Target, a bacterial VOC family protein: MGRPVVHFEIGCKDSRKTQEFYKQLFDWKVDAMGPAAMIAAEADGITGHITALGHEPHHYTIFYVGVDDVGAYLEKAKSLGGKMLVPPVEIPTGTFAWMQDPEGNTVGLWKAKK

Starting nanobody, numbered sequentially along the chain: QVQLVETGGGSVQAGDSLTLSCAASERNDSIPLMGWYRQVPGKEREPVAALELKTGKTNYADSVEGRFTISRDNAKNTMYLRMSSLKPEDTAVYYCAAIEYLAYLVVPWYWGQGTQVTVSS

The predicted pose of the binder on its target:
Amino acid sequence: MGRPVVHFEIGCKDSRKTQEFYKQLFDWKVDAMGPAAMIAAEADGITGHITALGHEPHHYTIFYVGVDDVGAYLEKAKSLGGKMLVPPVEIPTGTFAWMQDPEGNTVGLWKAKK
Amino acid sequence: QVQLVETGGGSVQAGDSLTLSCAASERNDSIPLMGWYRQVPGKEREPVAALELKTGKTNYADSVEGRFTISRDNAKNTMYLRMSSLKPEDTAVYYCAAIEYLAYLVVPWYWGQGTQVTVSS
Repeated sequence: MGRPVVHFEIGCKDSRKTQEFYKQLFDWKVDAMGPAAMIAAEADGITGHITALGHEPHHYTIFYVGVDDVGAYLEKAKSLGGKMLVPPVEIPTGTFAWMQDPEGNTVGLWKAKK
Repeated sequence: QVQLVETGGGSVQAGDSLTLSCAASERNDSIPLMGWYRQVPGKEREPVAALELKTGKTNYADSVEGRFTISRDNAKNTMYLRMSSLKPEDTAVYYCAAIEYLAYLVVPWYWGQGTQVTVSS
């Protein structure tokens, strides 16, 4: 069974302006938290967030794939011609990493704590 | 909020060693990771080395493993990158980075201003 896309992230320089853009365009439910904001899932969609304190360069859009072992998927990605951009990082809510595919597209890996 | 200041860059010859320092403005118990990235003009920043602050676990880019060592001195709130057997290909601006935790998957990134390392053949 394929691994799902479970979350998205939008990097920007101006969080407030970016939040307003998406609220007006897509009627997203945006919950501001300082330089960032959480985006609620719409119907069958996924959650996301906007951040002005992200990676450099500051403007990007990435999605996160839900996995059961972030480190194992990073190693598998490397064997398929990808590379690690951010190693596995444990945070209170789970473990994430960033990888790049062979074309250089950045994709997140996420294992949420239960 | 966390400010990072890199020092120790400079010009050296191939085969030389150099140690970079990254001083953090304050100790932050919520910082899960610190590390070094590097960037050649016109190219993307690439990871060099990372250190998980809670566990001490390290990660290195394949191109530097065995030659570079990341470490820290908690008393001085300073992280180091010891670079040995330097090659012209290591020439880049080196950035110190830190990742904090805010909520769920929201992790603020903090970057230093960068320090130039130039390795002549």

All structures and effects on binding described here were computed, not measured.

## Design 1: position 52

Swapping E to F at position 52, in the binder's CDR2, left predicted affinity about the same. E52 had only grazed target P88, whereas the phenyl ring lay against target P87, P88 and V89. The added nonpolar contact brought no evident benefit, and the starting design remained the running best.

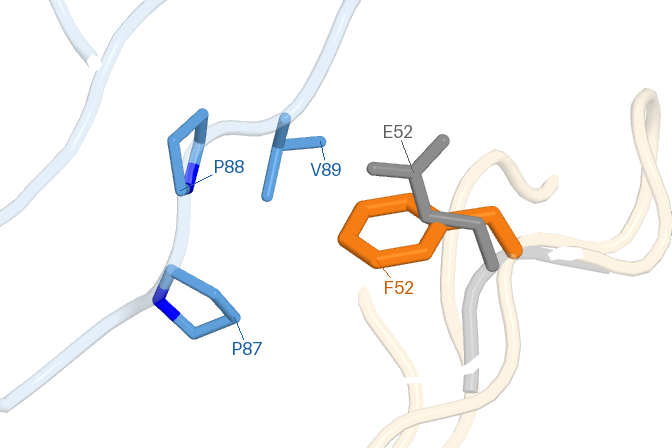
E to F at position 52 beside target P87, P88 and V89, with the old side chain gray, the new one orange and target residues blue. Here and below, any dashes link polar atoms that lie close in one sampled model; the text goes by what most predictions agree on, which may be fewer bonds.

## Design 2: position 110

With Y to E at position 110, in CDR3, predicted affinity fell sharply. Y110 had made only glancing contact with target L53, yet the variant could not be placed on the target with confidence. That slight contact does not explain the loss. The aromatic ring may have supported the shape of CDR3.

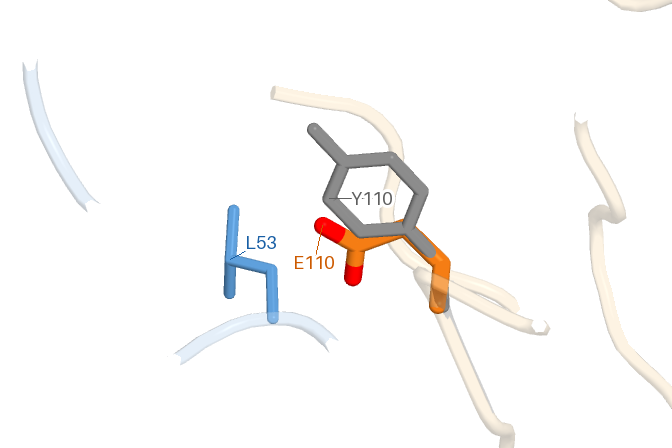
Y to E at position 110 near target L53, with the variant laid onto the earlier design's pose.

## Design 3: position 52

The design with E to D at position 52 scored level with the running best. The shorter acid still just brushed target P88, and binder N59 picked up a contact with target M84. The swap was not kept.

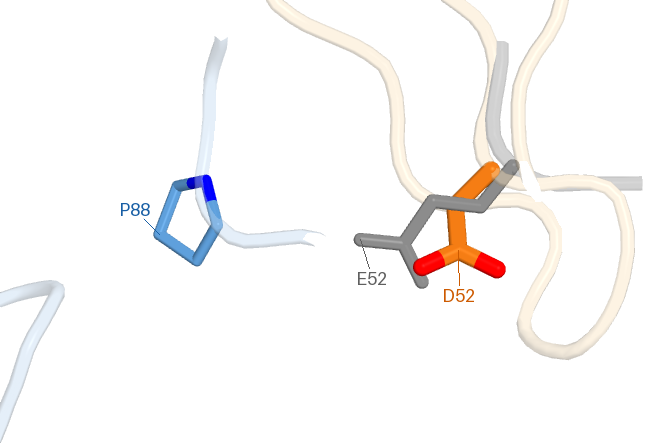
E to D at position 52, next to target P88.

## Design 4: position 105

Predicted affinity was far lower after swapping L to R at position 105, in CDR3. The leucine had nestled among the rings of target H7, Y64, F96 and W110, of which arginine retained only H7 and W110. Neighboring binder Y104 also lost its packing against target H7 and T93 and its hydrogen bond to target W110. This aromatic pocket probably accommodated a charged group poorly.

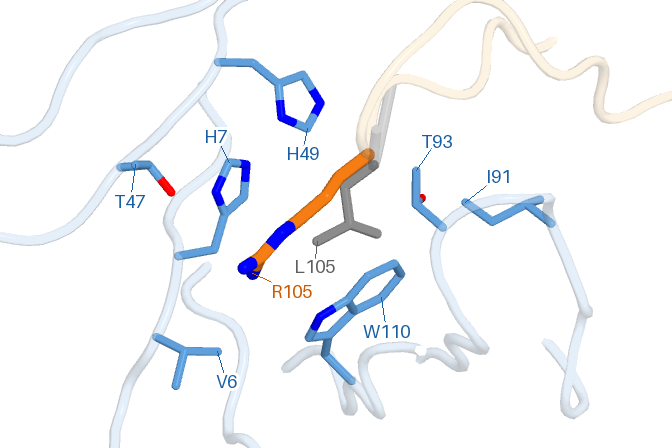
L to R at position 105, with target residues including H7, H49, T93 and W110.

## Design 5: position 107

Swapping V to R at position 107, in CDR3, was expected to hurt binding badly. Valine had rested on target I91 and F96, while arginine left that hydrophobic patch and only skimmed target H49 and L53. Binder Y104 lost its hold on target H7 and W110, suggesting that the long, charged side chain disturbed the surrounding loop.

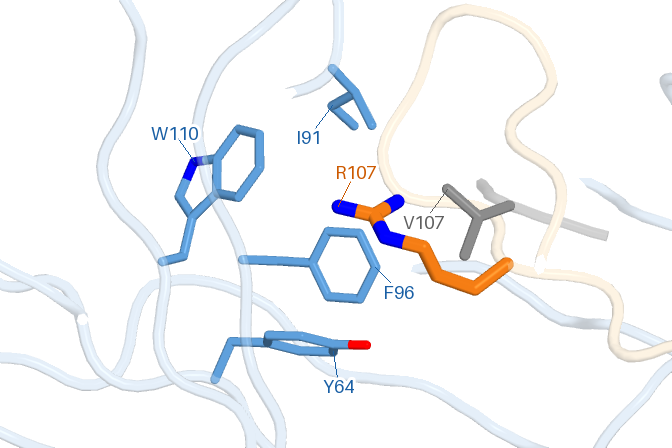
V to R at position 107, with target Y64, I91, F96 and W110.

## Design 6: position 102

L to M at position 102, in CDR3, made no real difference to predicted affinity. Both hydrophobic side chains leaned on target M33, and binder N59 gained contact with target M84. The starting design was still the running best.

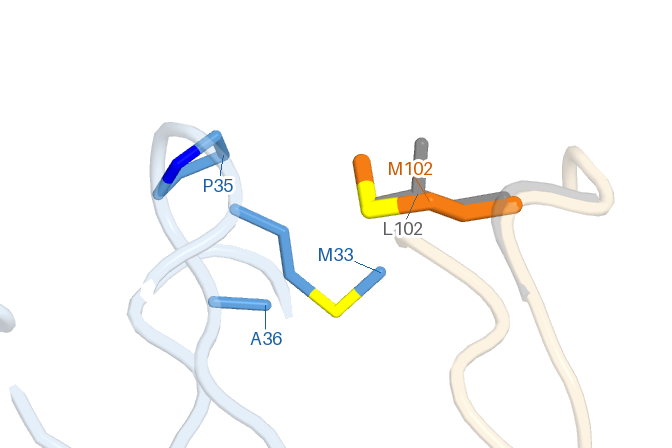
L to M at position 102, near target M33, P35 and A36.

## Design 7: position 108

With P to R at position 108, in CDR3, predicted affinity rose, and this design became the running best. Arginine lay against target L53 as proline had, so the contact changes were elsewhere. Binder D62 formed a salt bridge with target K78, binder W109 hydrogen-bonded to target H55, and binder L102 moved from target M33 to L53. Hydrogen bonds from binder E44 to target Q100 and from binder Y104 to target W110 disappeared. Removing proline's backbone constraint may have let the binder settle differently, though the added charge could also have mattered.

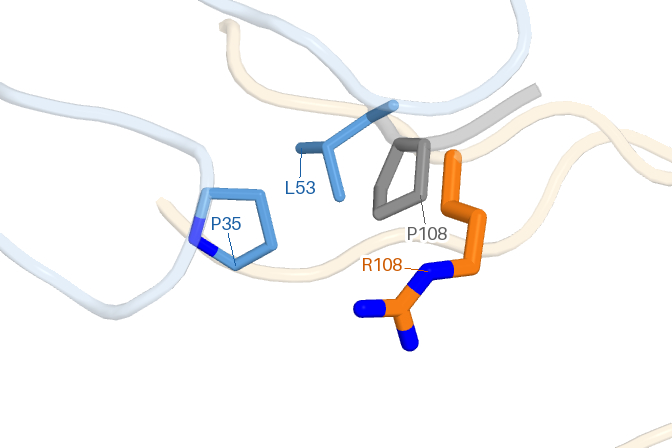
P to R at position 108, with target P35 and L53.

## Design 8: position 107

The design with V to W at position 107 scored below the running best. Tryptophan kept the contact with target F96 and also reached target W98, while the backbone of binder L105 gained a hydrogen bond to target H49. These gains do not account for the decline, but the bulky ring may have fitted awkwardly in a space suited to valine.

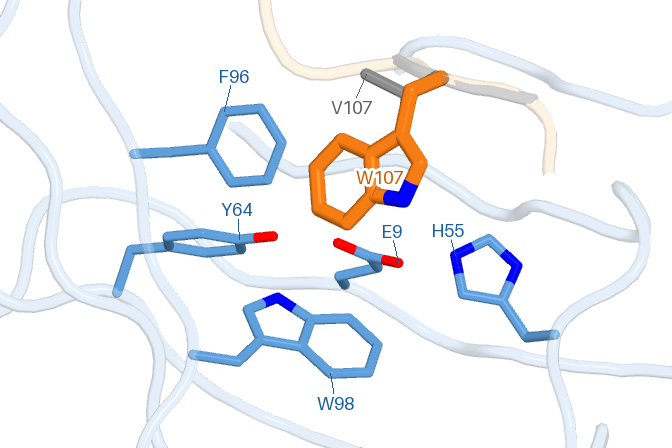
V to W at position 107, with target residues including Y64, F96 and W98.

## Design 9: position 102

L to M at position 102, now alongside binder R108, again left predicted affinity essentially unchanged. Methionine touched target L53 more lightly than leucine had, and the hydrogen bond from binder W109 to target H55 was lost. Leucine stayed.

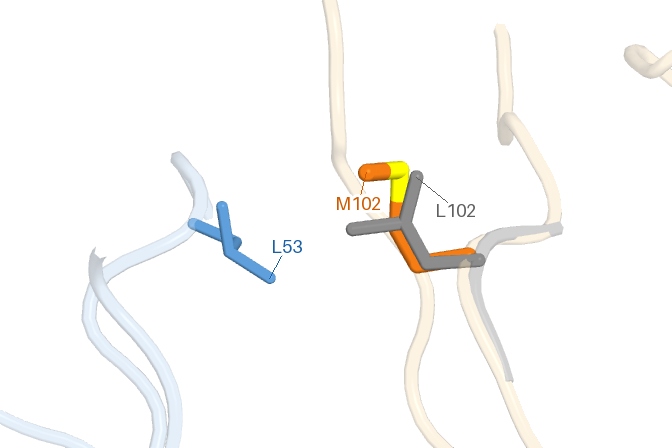
L to M at position 102, beside target L53.

## Design 10: position 50

Swapping A to S at position 50, in CDR2, was expected neither to help nor to hurt, and it was not carried forward. Alanine had sat against target P87, which the more polar serine hardly met. The bond between binder W109 and target H55 again vanished without clear cost, suggesting that it contributed little.

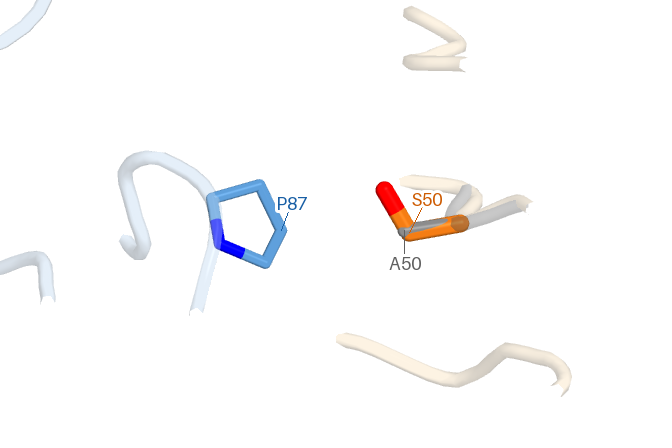
A to S at position 50, beside target P87.

## Design 11: position 33

Predicted affinity was higher with L to Q at position 33, in CDR1, and Q33 joined R108 in the running best. Leucine had covered target P87 and V89. Glutamine stayed against V89 and hydrogen-bonded to the backbone of target P88, so its amide plausibly satisfied a polar group that leucine could not.

Elsewhere, binder E44 regained its bond to target Q100, binder P47 met target P87, and binder E52 hydrogen-bonded to the backbone of target E90. Binder Y37 lost its bond to the backbone of target L85.

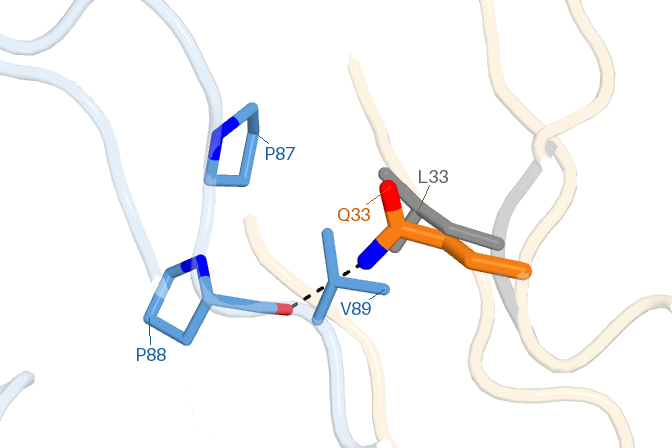
L to Q at position 33, with target P87, P88 and V89.

## Design 12: position 52

After E to G at position 52, predicted affinity held steady, and the running best was unchanged. E52 had pressed against target E90 and bonded to its backbone, but had also brought like charges close together. Glycine made no lasting target contact. Relief of the repulsion may have offset the lost bond, or the position may simply have mattered little.

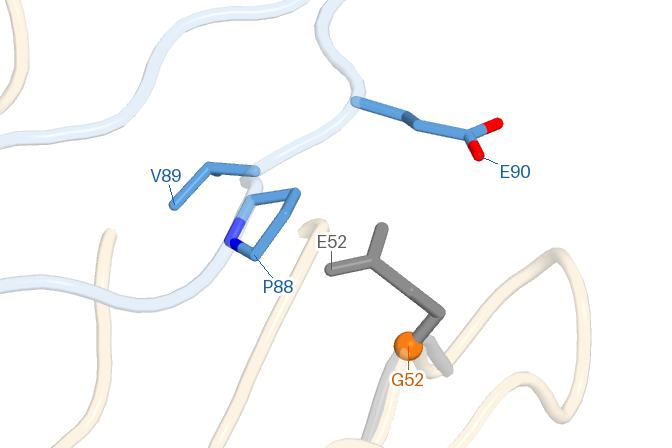
E to G at position 52, near target P88, V89 and E90.

## Design 13: position 109

Swapping W to T at position 109, in CDR3, lowered predicted affinity. Tryptophan had spanned target G54, H55 and V86 and made a backbone-to-backbone hydrogen bond with target L53. Threonine merely grazed L53. Binder R45 and L102 also came away from target E56 and L53, respectively, and binder W111 lost its bond to the backbone of target G54. The large ring probably helped seat this side of the binder on the target loop.

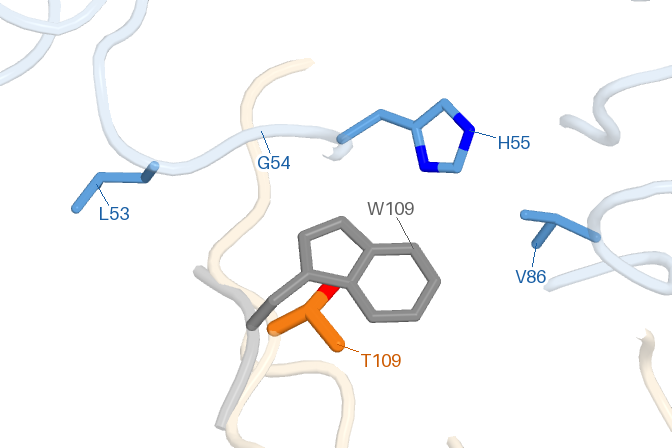
W to T at position 109, with target L53, G54, H55 and V86.

## Design 14: position 102

The design with L to I at position 102 scored about the same as the running best and was set aside. Leucine's packing against target L53 gave way to faint contacts with target M33 and L53, suggesting that a close fit here was dispensable.

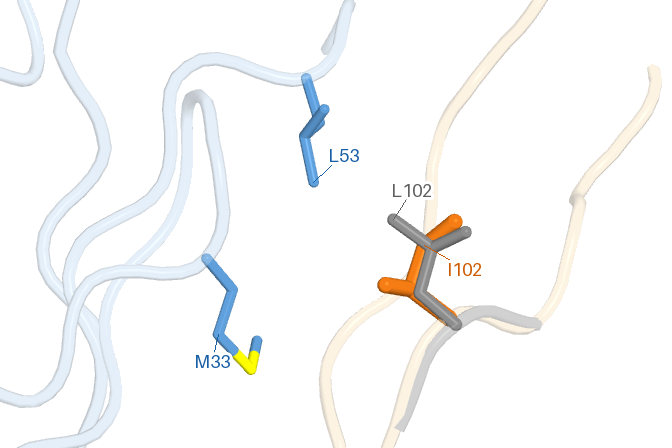
L to I at position 102, with target M33 and L53.

## Design 15: position 105

L to W at position 105 was expected to hurt binding. Tryptophan retained target H7, Y64 and W110 but traded F96 for M38. Binder Y104 shifted from target H7 to M33, binder A103 left M33, and binder V106 reached target A36. Binder E52 also lost its bond to the backbone of target E90. The larger side chain seemingly displaced the loop, so size, as well as charge, may have counted against arginine here.

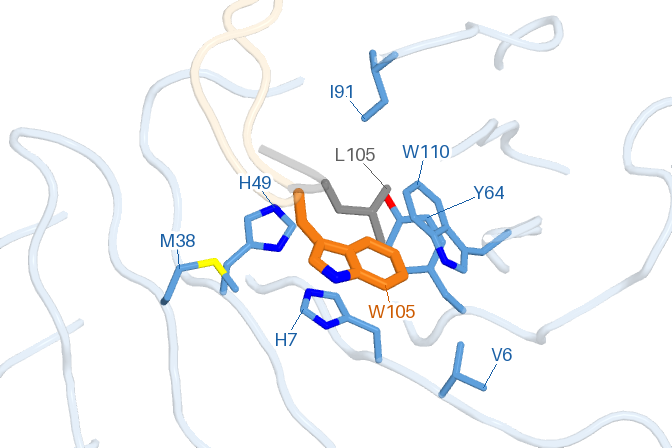
L to W at position 105, with target residues including H7, M38, Y64 and W110.

## Design 16: position 107

Predicted affinity fell steeply with V to P at position 107. Proline still contacted target F96. Binder L102 left target L53, binder W111 exchanged its bond to the backbone of target G54 for contact with H55, and binder Y104 gained a hydrogen bond to target W110. These mixed changes do not explain so large a drop. Proline restricts the backbone and lacks an amide hydrogen, so it may have distorted CDR3.

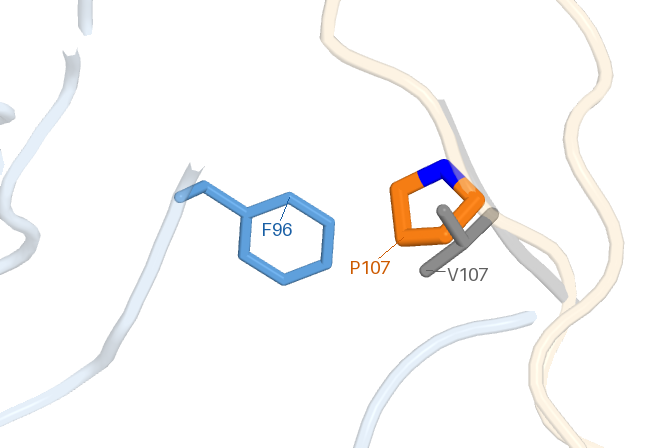
V to P at position 107, beside target F96.

## The overall best

The best design was design 11, combining P to R at position 108 with L to Q at position 33. Its predicted affinity was far higher than the starting design's, and its interface was modelled with confidence.

Final sequence: QVQLVETGGGSVQAGDSLTLSCAASERNDSIPQMGWYRQVPGKEREPVAALELKTGKTNYADSVEGRFTISRDNAKNTMYLRMSSLKPEDTAVYYCAAIEYLAYLVVRWYWGQGTQVTVSS

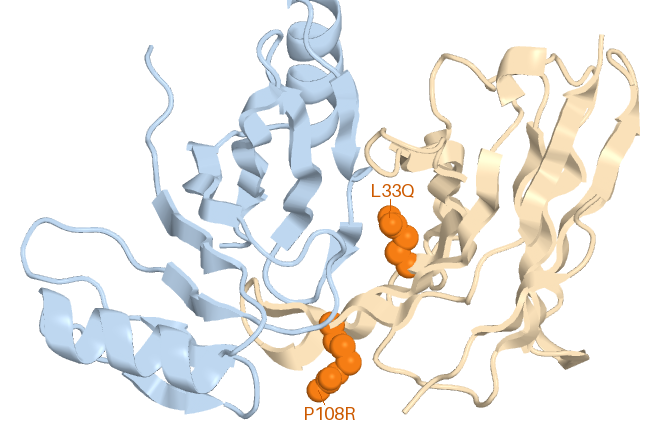
The whole final complex, with the target pale blue, the binder pale orange and the changed side chains, Q33 and R108, as orange spheres.

## What the predictions favored

CDR3 carried the core of the modelled interface. Binder L105 sat among target H7, Y64, F96 and W110, flanked by binder Y104 and V107. The predictions favored modest aliphatic side chains here, leucine at 105 and valine at 107. At 109 they preferred tryptophan, lying across target G54, H55 and V86.

They also favored arginine over proline at binder position 108, and at 33 a glutamine able to hydrogen-bond to the backbone of target P88 while touching V89. Binder positions 50, 52 and 102 tolerated every swap tried, although only 52 was tested with widely different chemistry.

The swaps to avoid, according to the predictions, were arginine or tryptophan at binder positions 105 and 107, proline at 107, and replacing the aromatic rings at 109 and 110 with threonine and glutamate, respectively.